Designing a minibinder against a Cytophagales thioesterase

The binder covers a patch of a Cytophagales thioesterase made up of an exposed β-strand, the loop that follows it, and neighbouring helices and loops. All structures and binding effects described here are predicted by computation, and none has been measured.

Target sequence: MDRYYCSFEVRWSDLDANRHLANASYMNYGSHTRIKFLSEYGFPQSKFQEYQIGPVVFNEGFHFFREMMPNEQVYITLELKGASENYMFFHFHHNFYKQDGSHAAFAELYGGWMNLKQRRLTIPPEELVQTLAQMPRTPDFKTLTKDDLKKVRMQPQTELFVP

Starting binder, 81 residues: GIKTYKLRDSNGFEFLLVVERDEDDNVKTVSFYFIDPDDGDLYLQVRYVADAEYSDDPDSVLRILANIEKWYLDNYEVIEQ

Co-folded model of the target and the binder:
């Protein structure tokens, strides 16, 4: 199965004041890739409004291996690493590749679907499930369990760190 | 070592930024937590890690993390230092 990806040109407007690709730009490339997939595979922006549903990201992780340069054509993949049995929760992978194909960064995120009217997590409608089921999966895809989700939503320490 | 900042966004929500440095004073990890206004609990929003061993220019990867720390300090109000 072919990997799903979007291409972007790193633009000067994507850089921070120090002329490095801003962390917000990595997040934006990932978000745009997710939005494009959903739209192309049957769940465009109008469907989110119709169902009053939206994604909520619980957390993200980024590992940086190589810098992506201005004016470089870069590639951002999207893969489903895991989903709960009812698709209420998801685990996405993004891999960022430089113009020469070398691996620049890895991102992962856990999240869920929110009923925007009730402001609570919800099982996605069947149309969204059908769209998500078309997403290419990682070779080690797994059905997320309660234990997997507990680790993602871990309780923080109550004591503030003081250096 | 570890350096912690308390931050506030334009909407008044508060956050904790935890920056970990290695022995050479390079930023290796940046972690950003939301502070729940109701009970003060911390919720990890994002963690950034430098894995520079794979780069032909490891300093450029380490600078990504340094720029991330700076970005948070430039884009949020620092309310505790």
């Amino acid at each position: 199965m072919d990997r799903y990806y979007c291409s972007f040109e790193v633009r000067w407007s994507d850089l921070d004041a120090n002329r490095h690709l801003a962390n917000a730009s990595y997040m934006n490339y990932g978000s745009h890739t997710r939005i494009k997939f959903l739209s192309e595979y049957g769940f465009p922006q109008s469907k989110f409004q119709e169902y009053q549903i939206g994604p909520v990201v619980f957390n993200e992780g980024f590992h940086f291996f190589r810098e992506m340069m201005p004016n470089e054509q870069v590639y951002i993949t999207l893969e489903l690493k895991g989903a709960s049995e009812n698709y209420m929760f998801f685990h996405f992978h993004h891999n960022f590749y430089k113009q020469d194909g070398s691996h620049a960064a890895f991102a992962e995120l856990y999240g869920g679907w929110m009923n925007l009217k009730q402001r609570r997590l919800t099982i996605p409608p069947e149309e969204l499930v059908q769209t998500l089921a078309q997403m290419p999966r990682t070779p080690d895809f797994k059905t997320l369990t309660k234990d997997d989700l507990k680790k993602v939503r871990m309780q923080p320490q109550t004591e503030l760190f003081v250096p | 070592g570890i350096k912690t900042y308390k931050l506030r966004d334009s909407n008044g929500f508060e956050f904790l930024l935890v920056v970990e440095r290695d022995e050479d004073d390079n930023v290796k990890t940046v972690s950003f937590y939301f502070i729940d206004p109701d009970d003060g609990d911390l919720y990890l929003q994002v963690r950034y890690v430098a894995d520079a061993e794979y780069s032909d220019d490891p300093d450029s990867v380490l600078r990504i993390l340094a720029n991330i720390e700076k970005w948070y300090l430039d884009n949020y109000e620092v309310i505790e230092q």

In the starting model, the binder's fourth strand pairs with the target's strand through backbone hydrogen bonds to Glu60, Phe62 and Phe64. A binder loop then passes over target Phe65, and the binder's helix lies against target Phe64, Glu67, His20 and Asn23. Every mutation is in the binder, and each mutant is compared with its parent, the best design up to that point.

Mutant 1. Gln45Phe changes a fourth-strand residue whose backbone hydrogen-bonds to target Glu60. The result is a large predicted loss, and the starting design remains the parent. The mutant has no reliable placement on the target. A bulky aromatic ring may be hard to accommodate at this end of the paired strands, even though the original contact uses only the backbone.

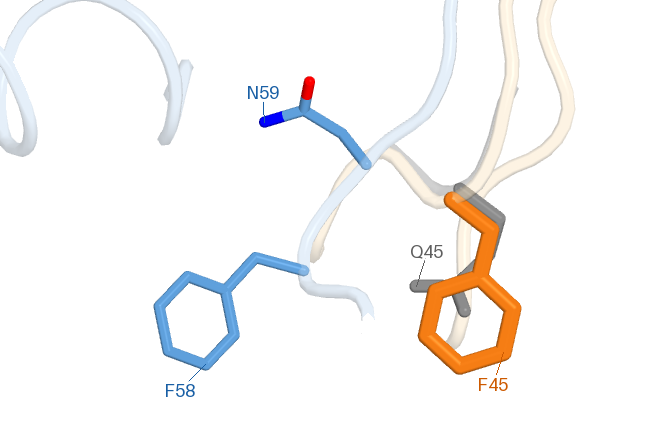
Gln45Phe near target Phe58 and Asn59, with the old side chain gray, the new one orange and target residues blue. The close-ups each come from a single predicted structure, whose polar contacts are dashed; only those that persist from model to model count as bonds in the text.

Mutant 2. In Thr4Ile/Gln45Arg/Val61Ala, Thr4 in the first strand has no stable target contact, Gln45 pairs with target Glu60, and helical Val61 rests on target Phe64, Phe65 and Arg66. Predicted affinity rises, and this becomes the parent. Ile4 makes no lasting contact, Arg45 keeps the backbone pairing, and Ala61 touches only Phe65. Binder Ser55 and Ser60 gain hydrogen bonds to the backbone of target Phe65 and Glu67, respectively, and binder Asp56 forms a salt bridge with target Arg66. The smaller alanine may let the binder settle closer, but the three mutations cannot be credited separately.

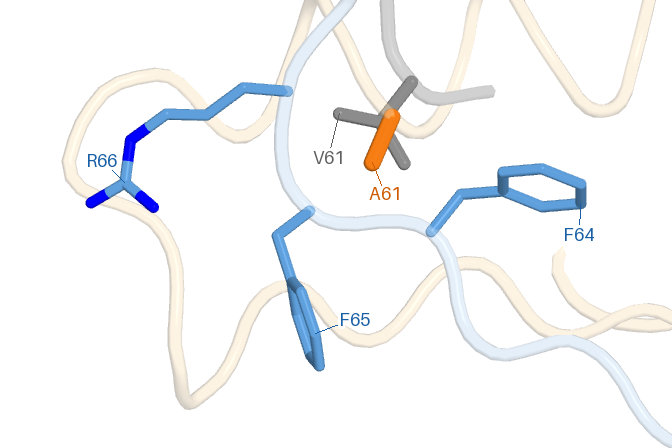
Val61Ala beside target Phe64, Phe65 and Arg66.

Mutant 3. Asp51Glu lengthens a loop residue that makes a backbone hydrogen bond with target Phe64 and lies against target Phe65. Computed binding goes up, so the mutation is carried forward. Glu51 keeps both contacts and also packs against and hydrogen-bonds to target His63. The extra methylene probably brings the carboxylate within easier reach of the imidazole. Elsewhere, binder Asn67 trades a hydrogen bond to target His20 for one to Asp16.

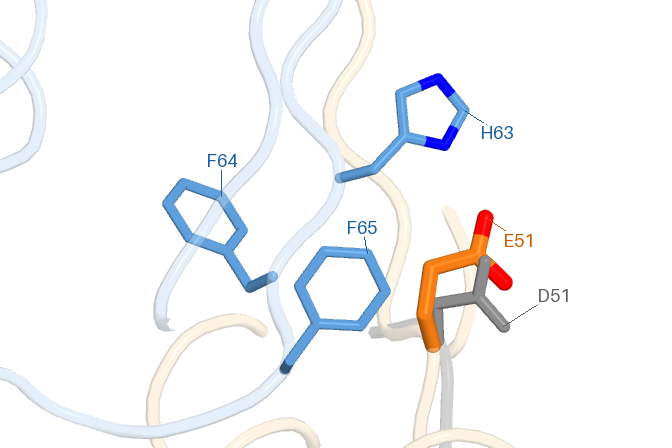
Asp51Glu with target His63, Phe64 and Phe65.

Mutant 4. Asp36Met/Pro37Trp/Tyr72Asn replaces two residues at the end of the third strand and in the next loop, neither in steady contact with the target, and a helical tyrosine that grazes target Asn23. The combination is predicted to be very harmful and is discarded. No dependable binding arrangement emerges. So little direct contact is at stake that the cause may lie in the binder's own fold, perhaps in the loss of a proline that shapes a turn.

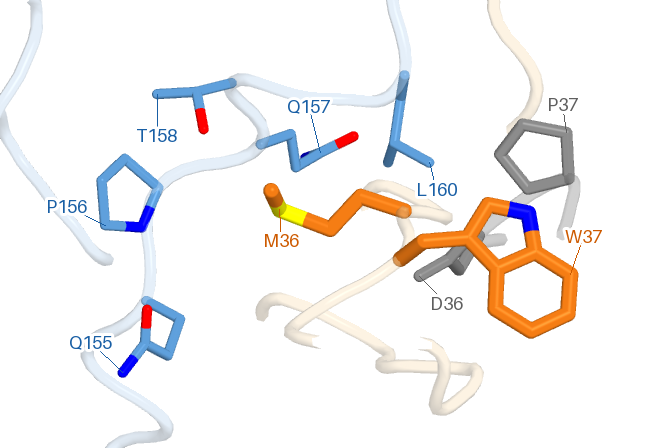
Pro37Trp and Asp36Met, overlaid on the parent's pose, near target Gln155, Pro156, Gln157, Thr158 and Leu160.

Mutant 5. Ala61Val/Arg63Pro/Tyr72Phe falls entirely within the helix, where Ala61 touches target Phe65, Arg63 makes a salt bridge with target Glu67, and Tyr72 brushes target Asn23. Predicted affinity falls, and the parent stays. Val61 regains contact with target Phe64, but Pro63 only skims target His20 and Phe72 has no stable partner. Binder Tyr48, Ser55 and Ser60 also lose some packing. Proline is a plausible culprit, since it removes the salt bridge and lacks the amide hydrogen a helix needs, though it is not tested alone.

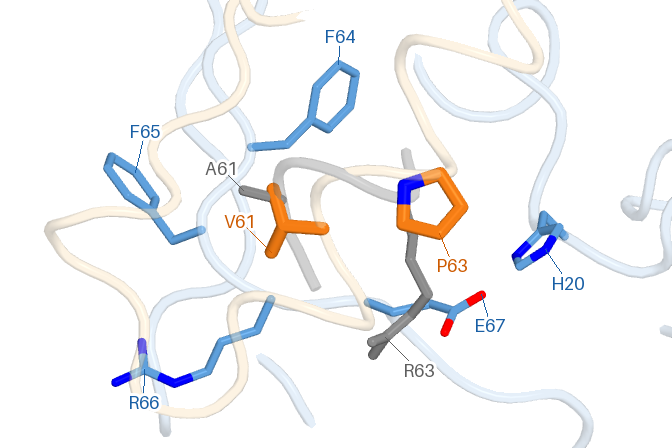
Ala61Val and Arg63Pro among target His20, Phe64, Phe65, Arg66 and Glu67.

Mutant 6. Asp38Asn/Ser60Asn/Lys70Trp alters a loop aspartate close to the like charge of target Glu159, a helical serine that touches target Arg66 and bonds to the Glu67 backbone, and a helical lysine resting on target Asn18. Computed binding drops sharply, and none of the three is kept. The model cannot place this mutant with confidence. Larger side chains at 60 and 70 may crowd the helix against the target, outweighing any relief of charge repulsion.

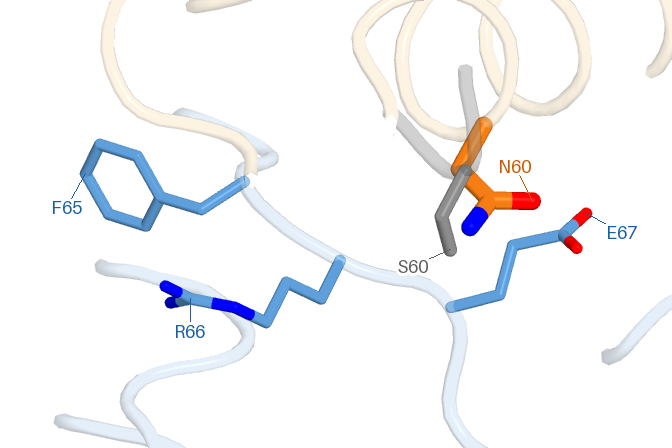
Ser60Asn next to target Phe65, Arg66 and Glu67.

Mutant 7. Tyr43Phe removes the hydroxyl from a fourth-strand residue in marginal contact with target Arg153. It is predicted to be harmless, with no real gain, so the parent is retained. The phenylalanine lies against target Met154 instead. The hydroxyl appears to contribute little here.

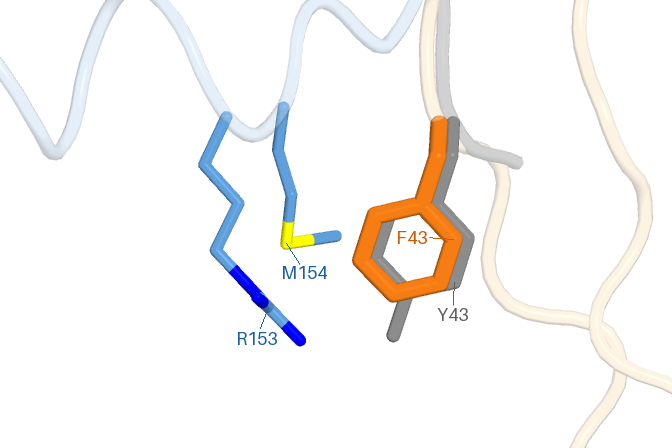
Tyr43Phe with target Arg153 and Met154.

Mutant 8. Phe13Ile replaces a ring in the second strand that leans on target Phe161. Predicted affinity is essentially unchanged, and Phe13 stays. The isoleucine has no persistent target contact, which suggests that this peripheral aromatic pairing is dispensable.

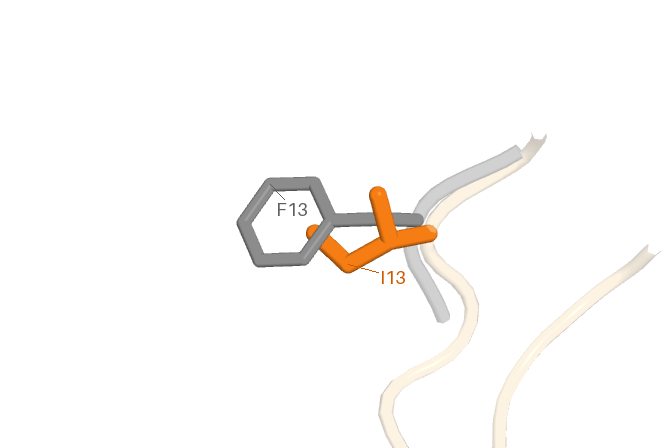
Phe13Ile, with the parent overlaid on the mutant's pose and no target residue near enough to draw.

Mutant 9. Asp38Arg reverses the charge of the loop residue near target Glu159. Computed binding holds about level, and the mutation is not adopted. The like-charge pairing disappears, but the arginine finds no steady partner. Water probably screens these charges, leaving little to gain.

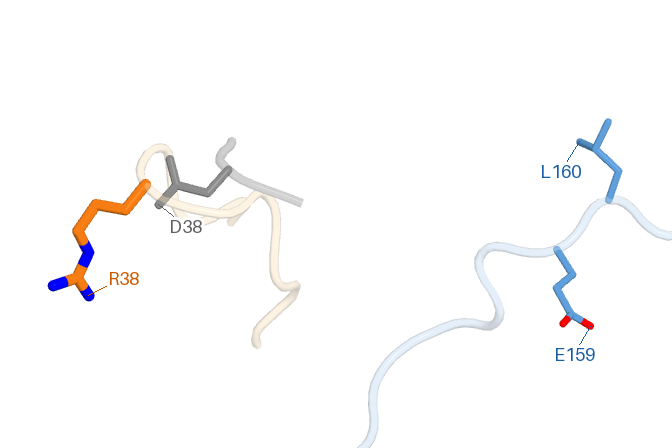
Asp38Arg near target Glu159 and Leu160.

Mutant 10. Ile64Met changes a helical residue seated against target Phe64 and Glu67. It is predicted to impair binding, so isoleucine remains. Methionine keeps both contacts and reaches target Tyr26 as well. However, binder Ser60 loses its packing against target Arg66, and binder Asn67 switches its hydrogen bond from target Asp16 back to His20. The longer, more flexible side chain may seat the helix less well despite its extra contact.

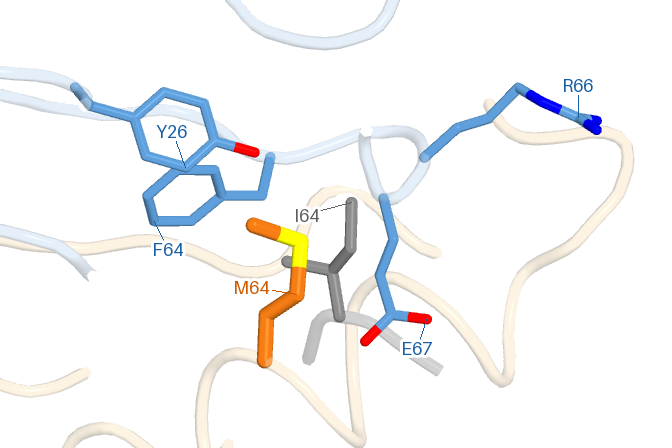
Ile64Met among target Tyr26, Phe64, Arg66 and Glu67.

Mutant 11. In Val49Ile/Tyr54Lys, the fourth-strand valine pairs with the backbone of target Phe62 and Phe64 and touches His63, while the loop tyrosine lies on target Phe65. This gives a predicted gain and a new parent. Both new residues keep the same partners. Binder Asn67 adds a hydrogen bond to target His20, and binder Ser60 loses contact with target Arg66. Isoleucine may cover His63 more fully while still suiting a strand, but the contacts do not clearly explain the gain or assign it to either mutation.

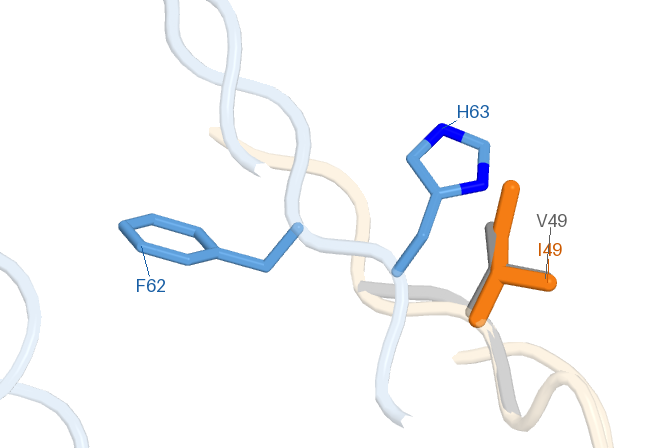
Val49Ile beside target Phe62 and His63.

Mutant 12. Val46Arg/Lys54Leu/Ser55Arg replaces a strand valine nestled against target Met27, Glu60 and Phe62, and two loop residues touching target Phe65, with the serine also bonded to its backbone. Predicted affinity falls steeply, and the parent stands. Arg46 gains a salt bridge with Glu60 but loses Phe62. Leu54 still touches Phe65, whereas Arg55 has no stable contact. Binder Leu42, Lys70 and Trp71 lose their contacts with target Arg153, Asn18 and Asp16, respectively. The salt bridge probably cannot repay the lost nonpolar packing and hydrogen bonds.

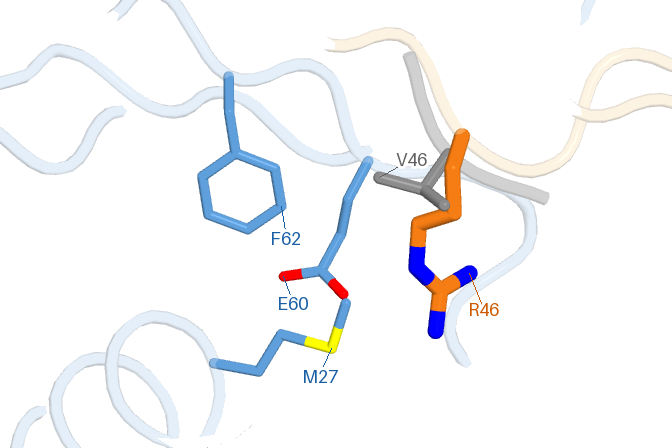
Val46Arg with target Met27, Glu60 and Phe62.

Mutant 13. Ala50Ile enlarges a fourth-strand residue that only grazes target Phe64. The predicted loss is large, and alanine is kept. Ile50 makes no better contact with Phe64. Binder Ile2 and Ile4 now touch target Phe161, while binder Leu42 loses its bond to target Arg153 and binder Trp71 leaves target Asp16. These distant changes suggest that the added bulk disturbs the binder's packing or its seating on the target.

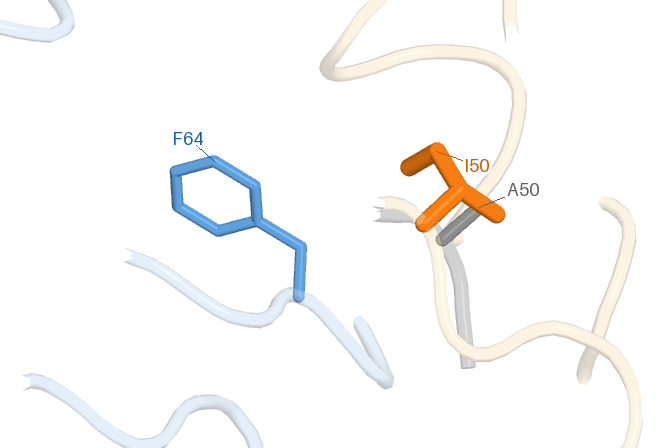
Ala50Ile next to target Phe64.

Mutant 14. Phe13Asn/Ile49Asn/Asp57Ser changes Phe13, which has no steady target contact in this parent, the strand isoleucine lying on target His63, and a loop aspartate that brushes target Phe65. Computed binding goes down, so the mutant is set aside. Asn49 keeps its contacts and adds a hydrogen bond to the target Phe62 backbone. Asn13 has no stable partner, and Ser57 skims target Phe65 and Arg66. Other binder residues gain contacts with target Pro156 and Glu67, but the bond to Arg153 is lost. Asparagine favors strands less than the residues it replaces, which may weaken the binder's sheet.

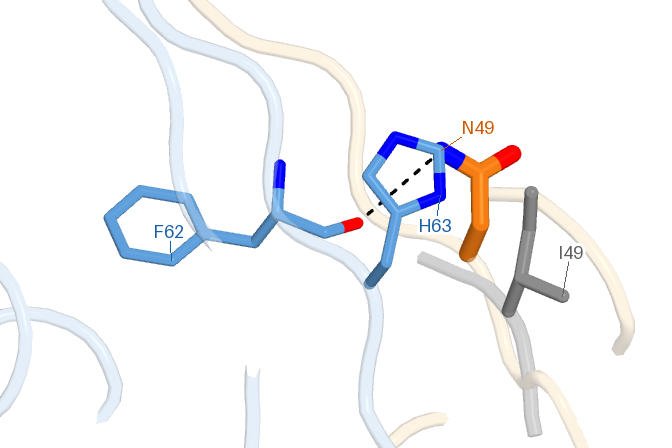
Ile49Asn beside target Phe62 and His63.

Mutant 15. Ser55Asn/Lys70Glu alters the loop serine that touches target Phe65 and bonds to its backbone, and the helical lysine on target Asn18. The pair is predicted to be harmful and is not kept. Asn55 preserves the hydrogen bond but packs against target Arg66 instead, and Glu70 hardly reaches Asn18. The whole binder shifts, losing contacts with target Arg153 and Asp16. Either the larger residue at 55 or a negative charge in the vicinity of Asp16 could be responsible.

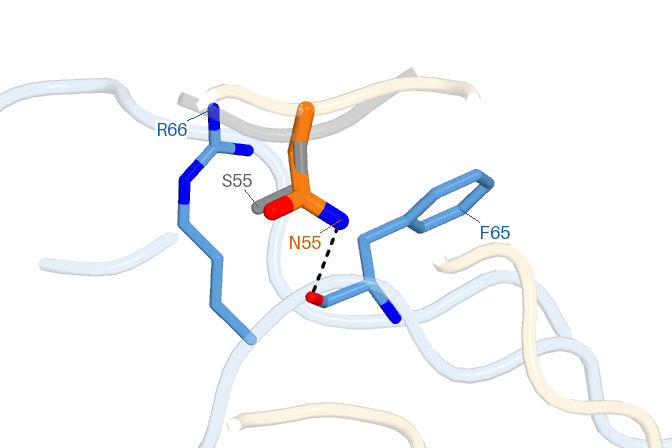
Ser55Asn with target Phe65 and Arg66.

The best design overall is mutant 11, which carries Thr4Ile/Gln45Arg/Val49Ile/Asp51Glu/Tyr54Lys/Val61Ala. It shows a large predicted gain over the start, and its interface is modelled with confidence.

Final binder: GIKIYKLRDSNGFEFLLVVERDEDDNVKTVSFYFIDPDDGDLYLRVRYIAEAEKSDDPDSALRILANIEKWYLDNYEVIEQ

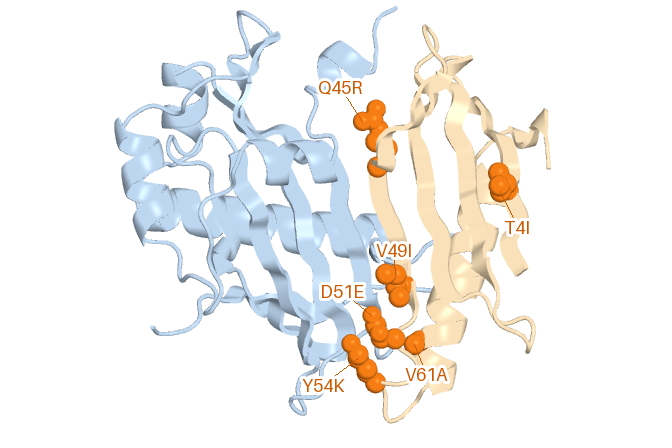
The final complex, with the target pale blue, the binder pale orange and side chains that differ from the start as orange spheres.

For this target, the predictions favor a binder strand that pairs with the backbone of target Glu60, Phe62 and Phe64. Along it, binder Val46 and Tyr48 supply nonpolar surface for target Met27 and Phe62, and a branched hydrophobic residue at 49 covers target His63. Alanine is preferred to isoleucine at 50, and glutamate to aspartate at 51, where it reaches His63.

In the binder's loop and helix, the favored design has small residues at 55, 60 and 61, close to the target's Phe65 loop. Binder Asp56 and Arg63 complement the charges of target Arg66 and Glu67. Binder Ile64, Leu65 and Ile68 provide aliphatic packing around target Phe64, and binder Asn67 hydrogen-bonds to target Asp16 and His20. The substitutions tried singly at peripheral binder positions 13, 38 and 43 matter little.

The predictions argue against phenylalanine at binder position 45, isoleucine at 50 and methionine at 64. Less certainly, because the evidence comes from combined mutations, they also disfavor proline within the helix, a charge at 46, asparagine at 49, larger residues at 55 and 60, and replacement of Lys70.